# An antibody Fv against antibiotic biosynthesis monooxygenase

## The starting interface

The starting design was an antibody Fv set against a mostly helical surface of antibiotic biosynthesis monooxygenase from Pseudomonadota. All structures and binding effects were computed, and none was measured.

Target sequence: MIFAEMDYPESYSDFHNELKMHLSGYFQRLESGLQGDSWFWIHEQEGKVAIDTFTSMKHQVKAPSSGPHVQKVIQVLQARYKVKVYAEPLPEGHEAHQA

Starting design: VH: QVQLVQSGAEVKKPGSSVKVSCKASGYTFSDSDMSWVRQAPGQGLEWIGGILPLMGIKNYNAKFQGRVTITVDKSTTTAYMELSSLRSEDTAVYFCARVIIKGSYIKMDVWGQGTTVTVSS VL: DIQMTQSPSSLSASVGDRVTITCKASQSIRNYLAWYQQKPGKAPKFLIYAASILESGVPDRFSGSGSGTDFTLTISSLQPEDFATYFCQQSFSPRSTFGQGTKLEIK

Backbone model:
């Protein structure tokens, strides 16, 4: 499910390093990569939260289900960046940039 | 009027703990982050950590990880910093500061008056 | 962590002088740099954010410049109240770091 999408003026490849630095300040178990797309995996006790560009030109917050770990990720992003939070999560595999 | 008022000076023995309070007024407490910064005598500023007050999400300087706990009480609009296992090198003035974010730029625009913590035998 | 190095560590100057303080980051921080002024026995006072944007109420004799790794604080005509210690701070990382400070003393 897709819970949110970030709103920043840079391309996601230019933004990747800044986002990595921000997330690493709040999450101990962070994996990331930049190869065609930008991706982050945050491992919390409740499960994995993904932040990636596989379905949009801007980073989207993804998880199998909602929960406190997803809310925490969104608040950490909102501590510094504009984030559009969906009222209802979108199905994963939906292409968010079709607008 | 935005104001941060800290608790009074402390004299502590090595191995003990100190808890400094920072009472915020003049703004909506949950709208801004809070940071803690210390300054040893004759030294520069050292960032200890911060807290996002809404969900209590913390970020610590790795140097202090395991010894520091930063908390908030939203009902009293008060932030706390507790430092345990005190050593003489922890002797410093401890400041709280409000963190404002404007277009991804961070500024510590309002500071508390500072709390002197002295650790001595 | 991103290290911030200020120079000089101390500086003696006279009222009316132009003063320049530099700050260098160990890696690019874009323009995520702030400047603070601190007088003895007082909390730091915020001066500049985004490397060059003055806080409201800061005199226009203060200016900031730079991006990437190299940054400058300039006081165009030094006043008696400007004798203080100045700190830069990076906020590119949420684990923010300060420069070691530059003490500006009256000659």
């Amino acid at each position: 499910m897709i819970f949110a999408e970030m709103d920043y003026p840079e391309s996601y490849s230019d933004f990747h390093n800044e986002l990595k630095m921000h997330l690493s300040g709040y999450f101990q178990r962070l994996e990331s990569g930049l190869q065609g797309d930008s991706w982050f995996w945050i491992h919390e006790q409740e499960g994995k939260v993904a932040i990636d560009t596989f379905t949009s030109m801007k980073h989207q917050v993804k998880a199998p289900s909602s929960g406190p770990h997803v809310q925490k990720v969104i608040q950490v992003l909102q501590a510094r960046y504009k984030v559009k939070v969906y009222a209802e999560p979108l199905p994963e595999g939906h292409e968010a940039h079709q607008a | 009027q935005v104001q941060l008022v800290q608790s009074g000076a402390e004299v502590k023995k090595p191995g003990s703990s100190v808890k400094v309070s920072c009472k915020a007024s003049g703004y909506t407490f949950s709208d801004s982050d809070m940071s803690w910064v210390r300054q040893a005598p004759g030294q520069g500023l050292e960032w200890i950590g911060g807290i996002l007050p809404l969900m209590g999400i913390k970020n610590y300087n790795a140097k202090f990880q395991g010894r520091v706990t930063i908390t908030v009480d939203k009902s009293t609009t008060t932030a706390y910093m507790e430092l345990s296992s005190l050593r003489s090198e922890d002797t410093a003035v401890y400041f709280c500061a409000r963190v404002i974010i404007k277009g991804s730029y961070i500024k510590m625009d309002v500071w508390g008056q500072g709390t002197t913590v002295t650790v001595s035998s | 962590d991103i290290q911030m190095t200020q120079s000089p560590s101390s500086l003696s100057a006279s009222v009316g002088d132009r003063v320049t303080i530099t700050c260098k980051a160990s890696q690019s921080i874009r323009n995520y740099l702030a400047w603070y002024q601190q007088k003895p026995g007082k909390a730091p006072k915020f001066l500049i954010y985004a490397a060059s944007i003055l806080e409201s109420g800061v005199p226009d004799r203060f200016s900031g410049s730079g991006s990437g790794t190299d940054f400058t604080l300039t006081i165009s005509s030094l006043q008696p109240e400007d004798f203080a210690t100045y700190f830069c701070q990076q906020s590119f990382s949420p684990r923010s770091t300060f420069g070691q400070g530059t003490k500006l003393e009256i000659k």

Binder residues carry H: (heavy chain) or L: (light chain), and target residues have no prefix. Numbering is sequential along each chain.

CDR-H2 lay against Tyr26 and the helix bearing Lys72, Gln75, Val76 and Ala79. CDR-H3 and CDR-L3 converged on Arg80, with CDR-L3 also covering Met21, while CDR-L1 faced Glu10 and Glu18. Each step mutated the best design so far and was compared with it. Only improvements were carried forward.

## The light-chain loops

Step 1 made L:Tyr32→His/L:Phe92→Tyr. Both original residues contacted Glu18 and Arg80, and the phenylalanine also lay against Met21. In summary, the prediction was a setback. The histidine hydrogen-bonded to Glu18 and Arg80, and the new tyrosine to the Glu18 backbone, but L:32 stopped packing against Arg80 and L:Ile2 left Met21. The added hydrogen bonds may not have repaid the lost packing.

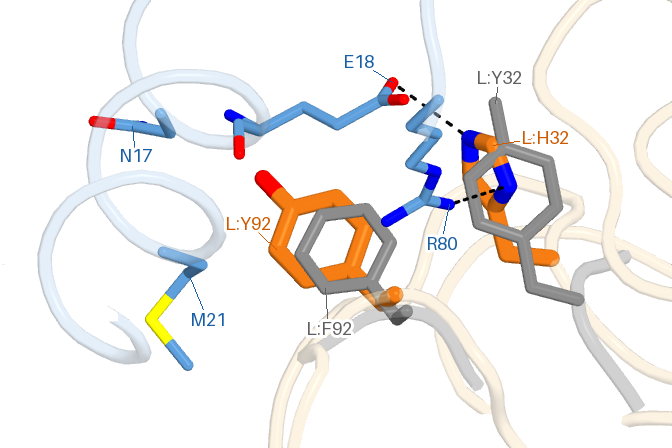
L:Tyr32→His/L:Phe92→Tyr near Glu18, Met21 and Arg80, with old side chains gray, new ones orange and target residues blue. In every panel, a dashed line is a polar contact in that particular model; the description keeps to bonds found in a majority of the models.

Step 2, L:Ser93→Phe/L:Arg95→Tyr, replaced a serine that grazed Met21 and Arg80 and an arginine that grazed Ser24 and Gly25. Here the pair sharply lowered predicted binding. The phenylalanine reached Met21, but L:Ile2 and L:Phe92 lost it, and the tyrosine found no lasting partner. L:Pro94 exchanged Tyr26 for Gly25, suggesting that the added bulk disturbed the loop's fit.

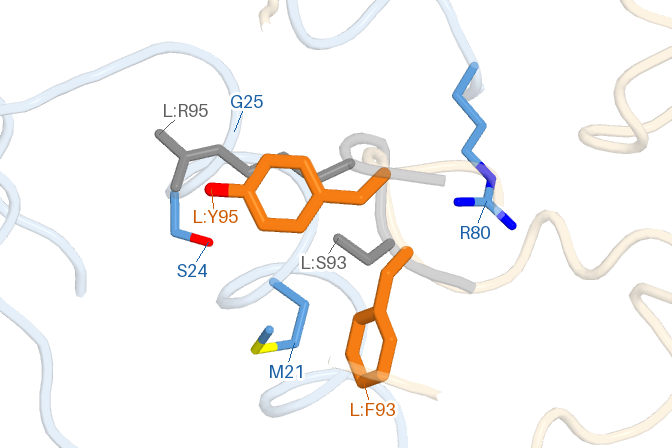
L:Ser93→Phe/L:Arg95→Tyr with Met21, Ser24, Gly25 and Arg80.

## Around Gln75, Ala79 and Arg80

Step 3 made H:Leu54→His/L:Tyr32→Val. The leucine had rested on Gln75, while the tyrosine had hydrogen-bonded to Glu18 and packed against Arg80. In this binder, the mutations greatly reduced modelled binding. The histidine made no stable contact, the valine only brushed Arg80, and heavy-chain contacts with Gly25, Lys72 and Arg80 disappeared. Valine lacks tyrosine's reach and hydroxyl, though either mutation could have driven the loss.

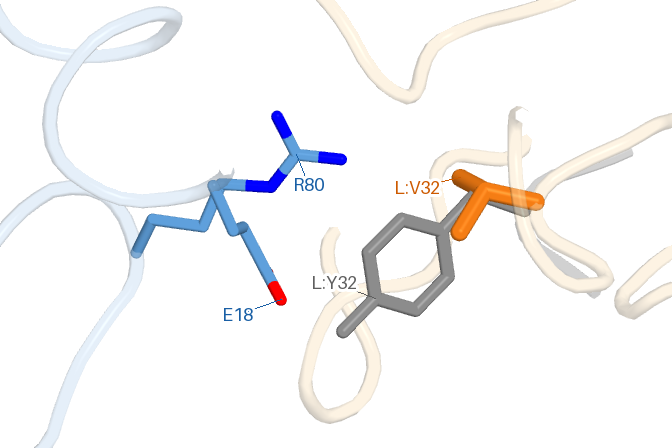
L:Tyr32→Val with Glu18 and Arg80.

Step 4 made H:Asp33→Trp/H:Ser104→Trp. The aspartate had scarcely reached Ala79, and the serine had touched Tyr81 and made a backbone hydrogen bond to Arg80. With both tryptophans introduced, the predicted complex was far weaker. H:Trp33 met Tyr26 and H:Trp104 added Tyr8 and Pro9, but H:Leu52 and H:Asn59 both lost Tyr26. The large rings probably gained contacts at the expense of better-fitting ones.

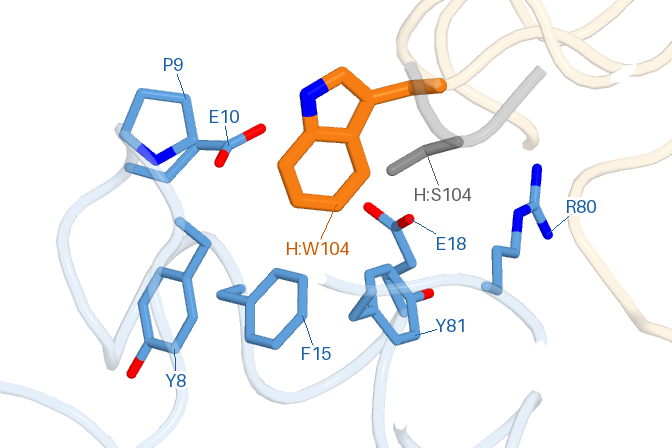
H:Ser104→Trp with Tyr8, Pro9, Arg80 and Tyr81.

Step 5, H:Asp33→Gln/H:Leu54→Pro, changed the same aspartate near Ala79 and the leucine on Gln75. According to the prediction, this variant bound better than the best design so far, and both mutations were kept. The glutamine hydrogen-bonded to the Ala79 backbone, while the proline preserved the Gln75 contact. A longer, neutral amide plausibly reached a partner that aspartate could not, although its effect was not isolated.

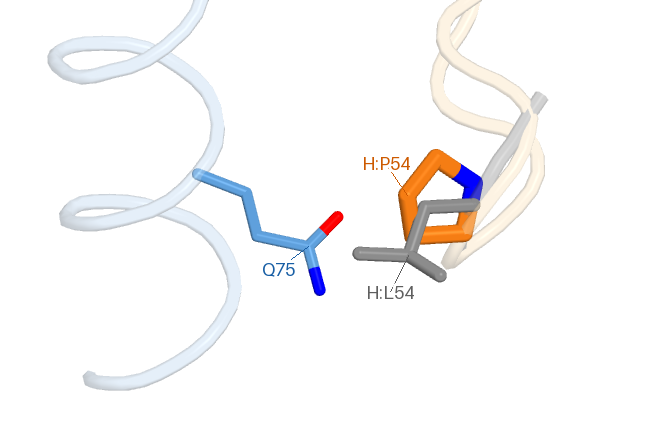
H:Leu54→Pro beside Gln75.

Step 6 made H:Ile101→Ser/H:Ser104→Gly. The isoleucine had packed against Arg80, and the serine had contacted Arg80 and Tyr81. The variant looked like neither a better nor a worse binder in the model and was set aside. H:Ser101 hydrogen-bonded to the Arg80 backbone, the glycine retained the backbone bond, and H:Ile106 joined the packing on Arg80. Losing the Tyr81 contact and some light-chain packing may have offset these gains.

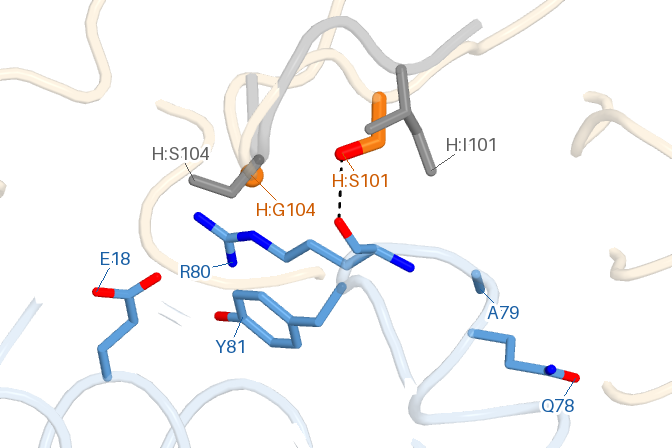
H:Ile101→Ser/H:Ser104→Gly with Ala79, Arg80 and Tyr81.

## The Tyr26 surface and the acidic patch

Step 7 made H:Ile57→Trp/H:Asn59→His. The isoleucine had sat among Tyr26, Lys72, Gln75 and Val76, and the asparagine against Tyr26. The computed result was a setback. The tryptophan hydrogen-bonded to Gln75 and the histidine to Tyr26, but H:57 lost Tyr26. H:Met55 also lost Gln71, Lys72 and its backbone bond to Gln75, suggesting that the larger residues unseated their neighbor.

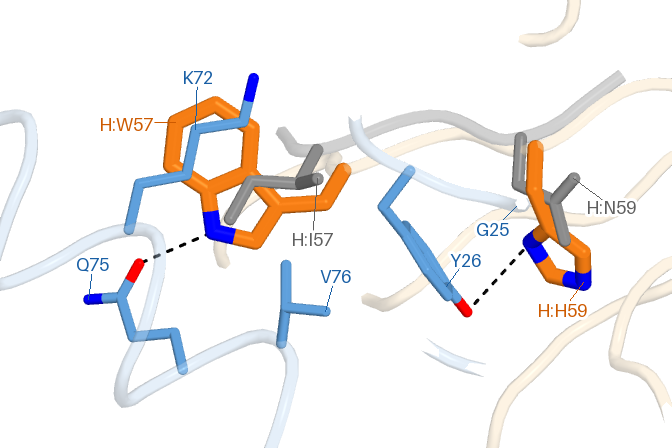
H:Ile57→Trp/H:Asn59→His with Tyr26, Lys72, Gln75 and Val76.

Step 8, H:Lys58→Thr/L:Arg30→Lys, replaced a lysine at the edge of Tyr26 and an arginine salt-bridged to Glu10 and Glu18. Here the pair raised predicted binding and was carried forward. L:Lys30 kept both salt bridges, as a positive side chain could, and H:Thr58 remained peripheral. The contacts did not explain the gain.

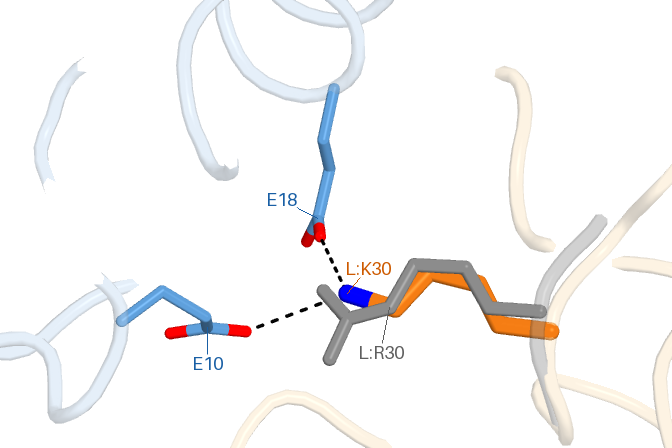
L:Arg30→Lys with Glu10 and Glu18.

Step 9 made H:Leu52→Ile/L:Phe92→Tyr. The leucine had touched Tyr26, Gln75 and Ala79, and the phenylalanine Glu18, Met21 and Arg80. In this binder, the mutations left expected binding about the same and were not retained. The isoleucine lost only Gln75, and the tyrosine reproduced the phenylalanine's contacts. Both substitutions apparently preserved enough of the original shape.

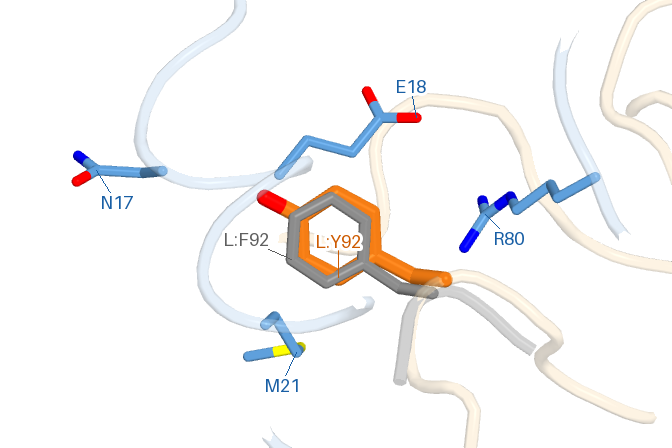
L:Phe92→Tyr with Asn17, Glu18, Met21 and Arg80.

## The loops surrounding Arg80

Step 10 made H:Gln33→Phe/H:Ser104→Asp. The glutamine had bonded to the Ala79 backbone, and the serine had engaged Arg80 and Tyr81. When the pair was introduced, the modelled complex became much weaker. The phenylalanine only skimmed Tyr26, the aspartate held no contact, and H:Leu52 lost Gln75. Losing the hydrogen bonds at both positions was a likely cause, and the new negative charge formed no salt bridge with Arg80.

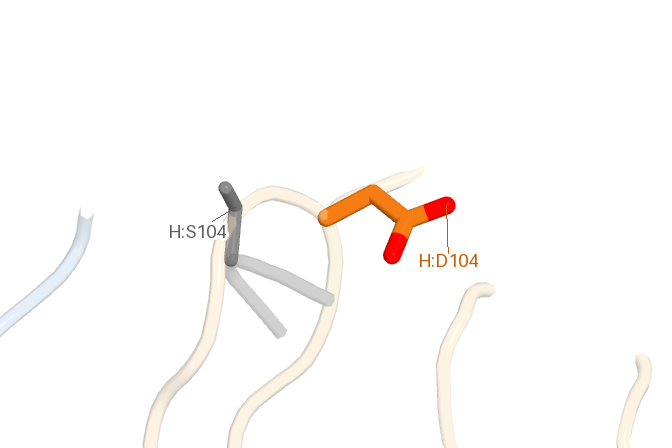
H:Ser104→Asp, with the old binder laid onto the new pose and no target residue close enough to draw.

Step 11, H:Ile106→Asp/L:Arg95→Leu, changed two residues that then had no persistent target contact. According to the prediction, the variant bound about as well as the best design so far, which stayed in place. The leucine packed against Gly25, and the aspartate only grazed Arg80. H:Ser104 traded its Arg80 hydrogen bond for packing and L:Pro94 lost Met21, so gains and losses may have cancelled.

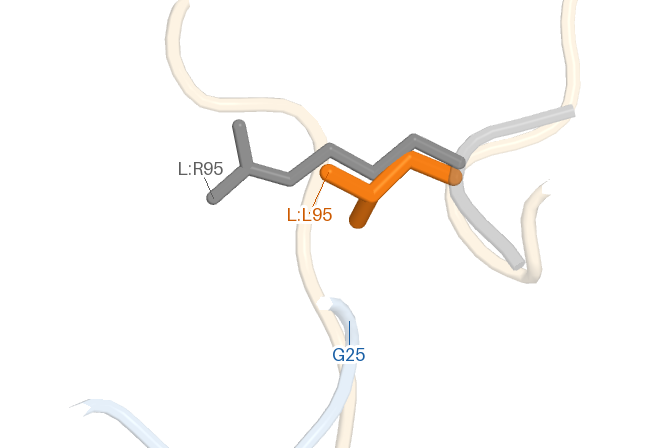
L:Arg95→Leu beside Gly25.

Step 12 made H:Thr58→Asp/L:Phe92→Arg. The threonine had brushed Tyr26, and the phenylalanine ring had covered Glu18 and Met21. The variant looked like a worse binder in the model. The arginine kept Met21 and the backbone bond to Arg80 but lost Glu18, despite their opposite charges. The L:Lys30 bridge to Glu10 and the H:Ser104 contact with Tyr81 also disappeared. An aromatic ring probably suited this site better, though the aspartate may have contributed.

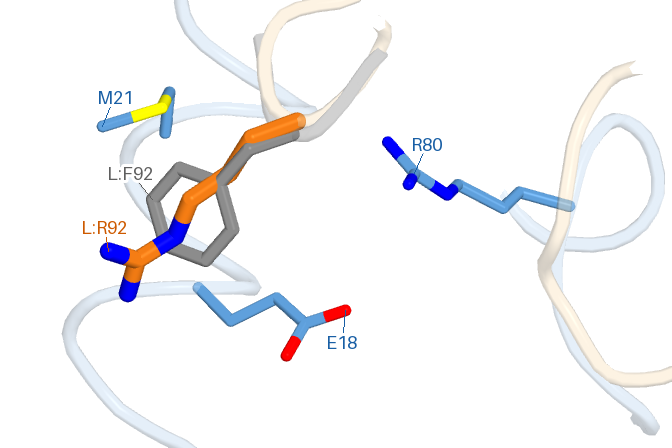
L:Phe92→Arg with Glu18, Met21 and Arg80.

Step 13, H:Pro54→Leu/H:Ile101→Thr, changed residues resting on Gln75 and Arg80, respectively. The prediction amounted to a neutral change, and the pair was dropped. The leucine kept Gln75, the threonine only lightly touched Ala79 and Arg80, and H:Leu52 gained Val76. Tolerance of the restored leucine hinted that glutamine had mattered more in step 5.

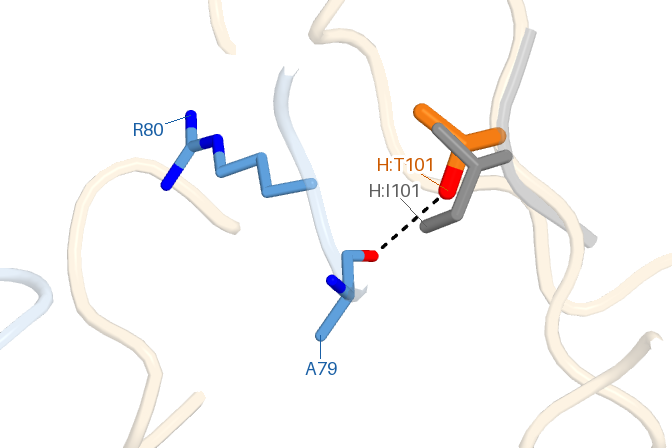
H:Ile101→Thr with Ala79 and Arg80.

Step 14, H:Thr58→Lys/H:Ser104→Gly, replaced the threonine bordering Tyr26 and the serine contacting Arg80 and Tyr81. Here the mutations lowered computed binding. The lysine stayed peripheral, the glycine kept the Arg80 bond but lost Tyr81, and H:Leu52 lost Gln75. Either the reduced packing or the partial reversal of step 8 could have been responsible.

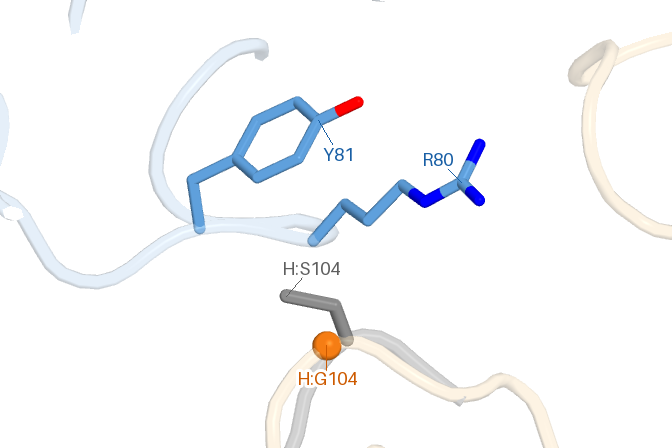
H:Ser104→Gly with Arg80 and Tyr81.

Step 15 made H:Ile101→Ser/H:Ser104→Gly/L:Ser91→Thr. The isoleucine had packed against Arg80, both serines had made backbone hydrogen bonds to it, and H:Ser104 had also touched Tyr81. With these mutations introduced, the predicted complex was tighter, and all three were kept. Both backbone bonds survived, H:Ser101 bonded to the Arg80 backbone, H:Ile106 packed against Arg80, and H:Leu52 gained Val76. The Tyr81 contact and the packing of L:Tyr32 on Arg80 were lost. The heavy-chain pair had been neutral in step 6, so L:Thr91 may have tipped the balance, but the step 8 mutations were now present too.

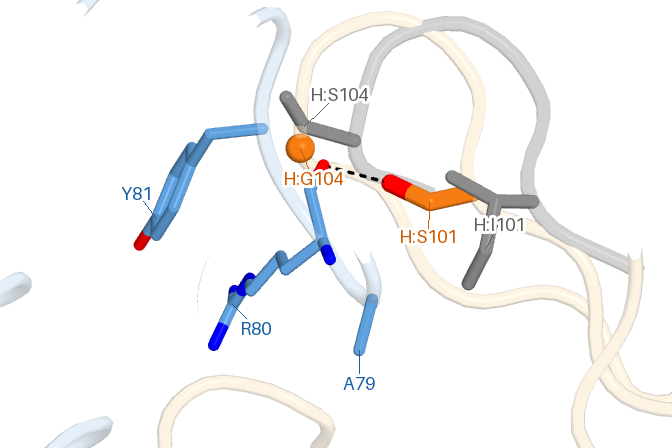
H:Ile101→Ser/H:Ser104→Gly with Ala79, Arg80 and Tyr81.

## The whole interface

The step 15 design was the best overall, with a confidently modelled interface and far better predicted binding than the start. It carried H:Asp33→Gln/H:Leu54→Pro/H:Lys58→Thr/H:Ile101→Ser/H:Ser104→Gly and L:Arg30→Lys/L:Ser91→Thr.

Final design: VH: QVQLVQSGAEVKKPGSSVKVSCKASGYTFSDSQMSWVRQAPGQGLEWIGGILPPMGITNYNAKFQGRVTITVDKSTTTAYMELSSLRSEDTAVYFCARVISKGGYIKMDVWGQGTTVTVSS VL: DIQMTQSPSSLSASVGDRVTITCKASQSIKNYLAWYQQKPGKAPKFLIYAASILESGVPDRFSGSGSGTDFTLTISSLQPEDFATYFCQQTFSPRSTFGQGTKLEIK

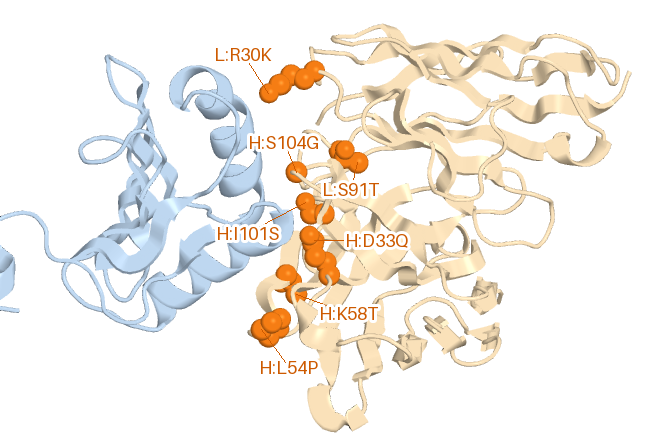
The final complex, with the target pale blue, the binder pale orange and side chains that differ from the start as orange spheres.

The predictions favored surrounding Arg80 with backbone hydrogen bonds from H:104, L:91 and L:92, while neutral polar side chains, H:Gln33 and H:Ser101, bonded to the backbone of Ala79 and Arg80. Moderately sized hydrophobic residues at H:52, H:54, H:55 and H:57 suited Tyr26 and the Gln75 helix. Around Glu18 and Met21, the favored designs had a positive charge at L:30, tyrosine at L:32 and an aromatic ring at L:92.

The predictions disfavored variants with bulky aromatics at H:33, H:57 or L:93 and L:95, tryptophan or aspartate at H:104, a smaller residue at L:32, or arginine at L:92, although each was tested only in combination. New contacts tended not to help when they displaced a neighbor's packing.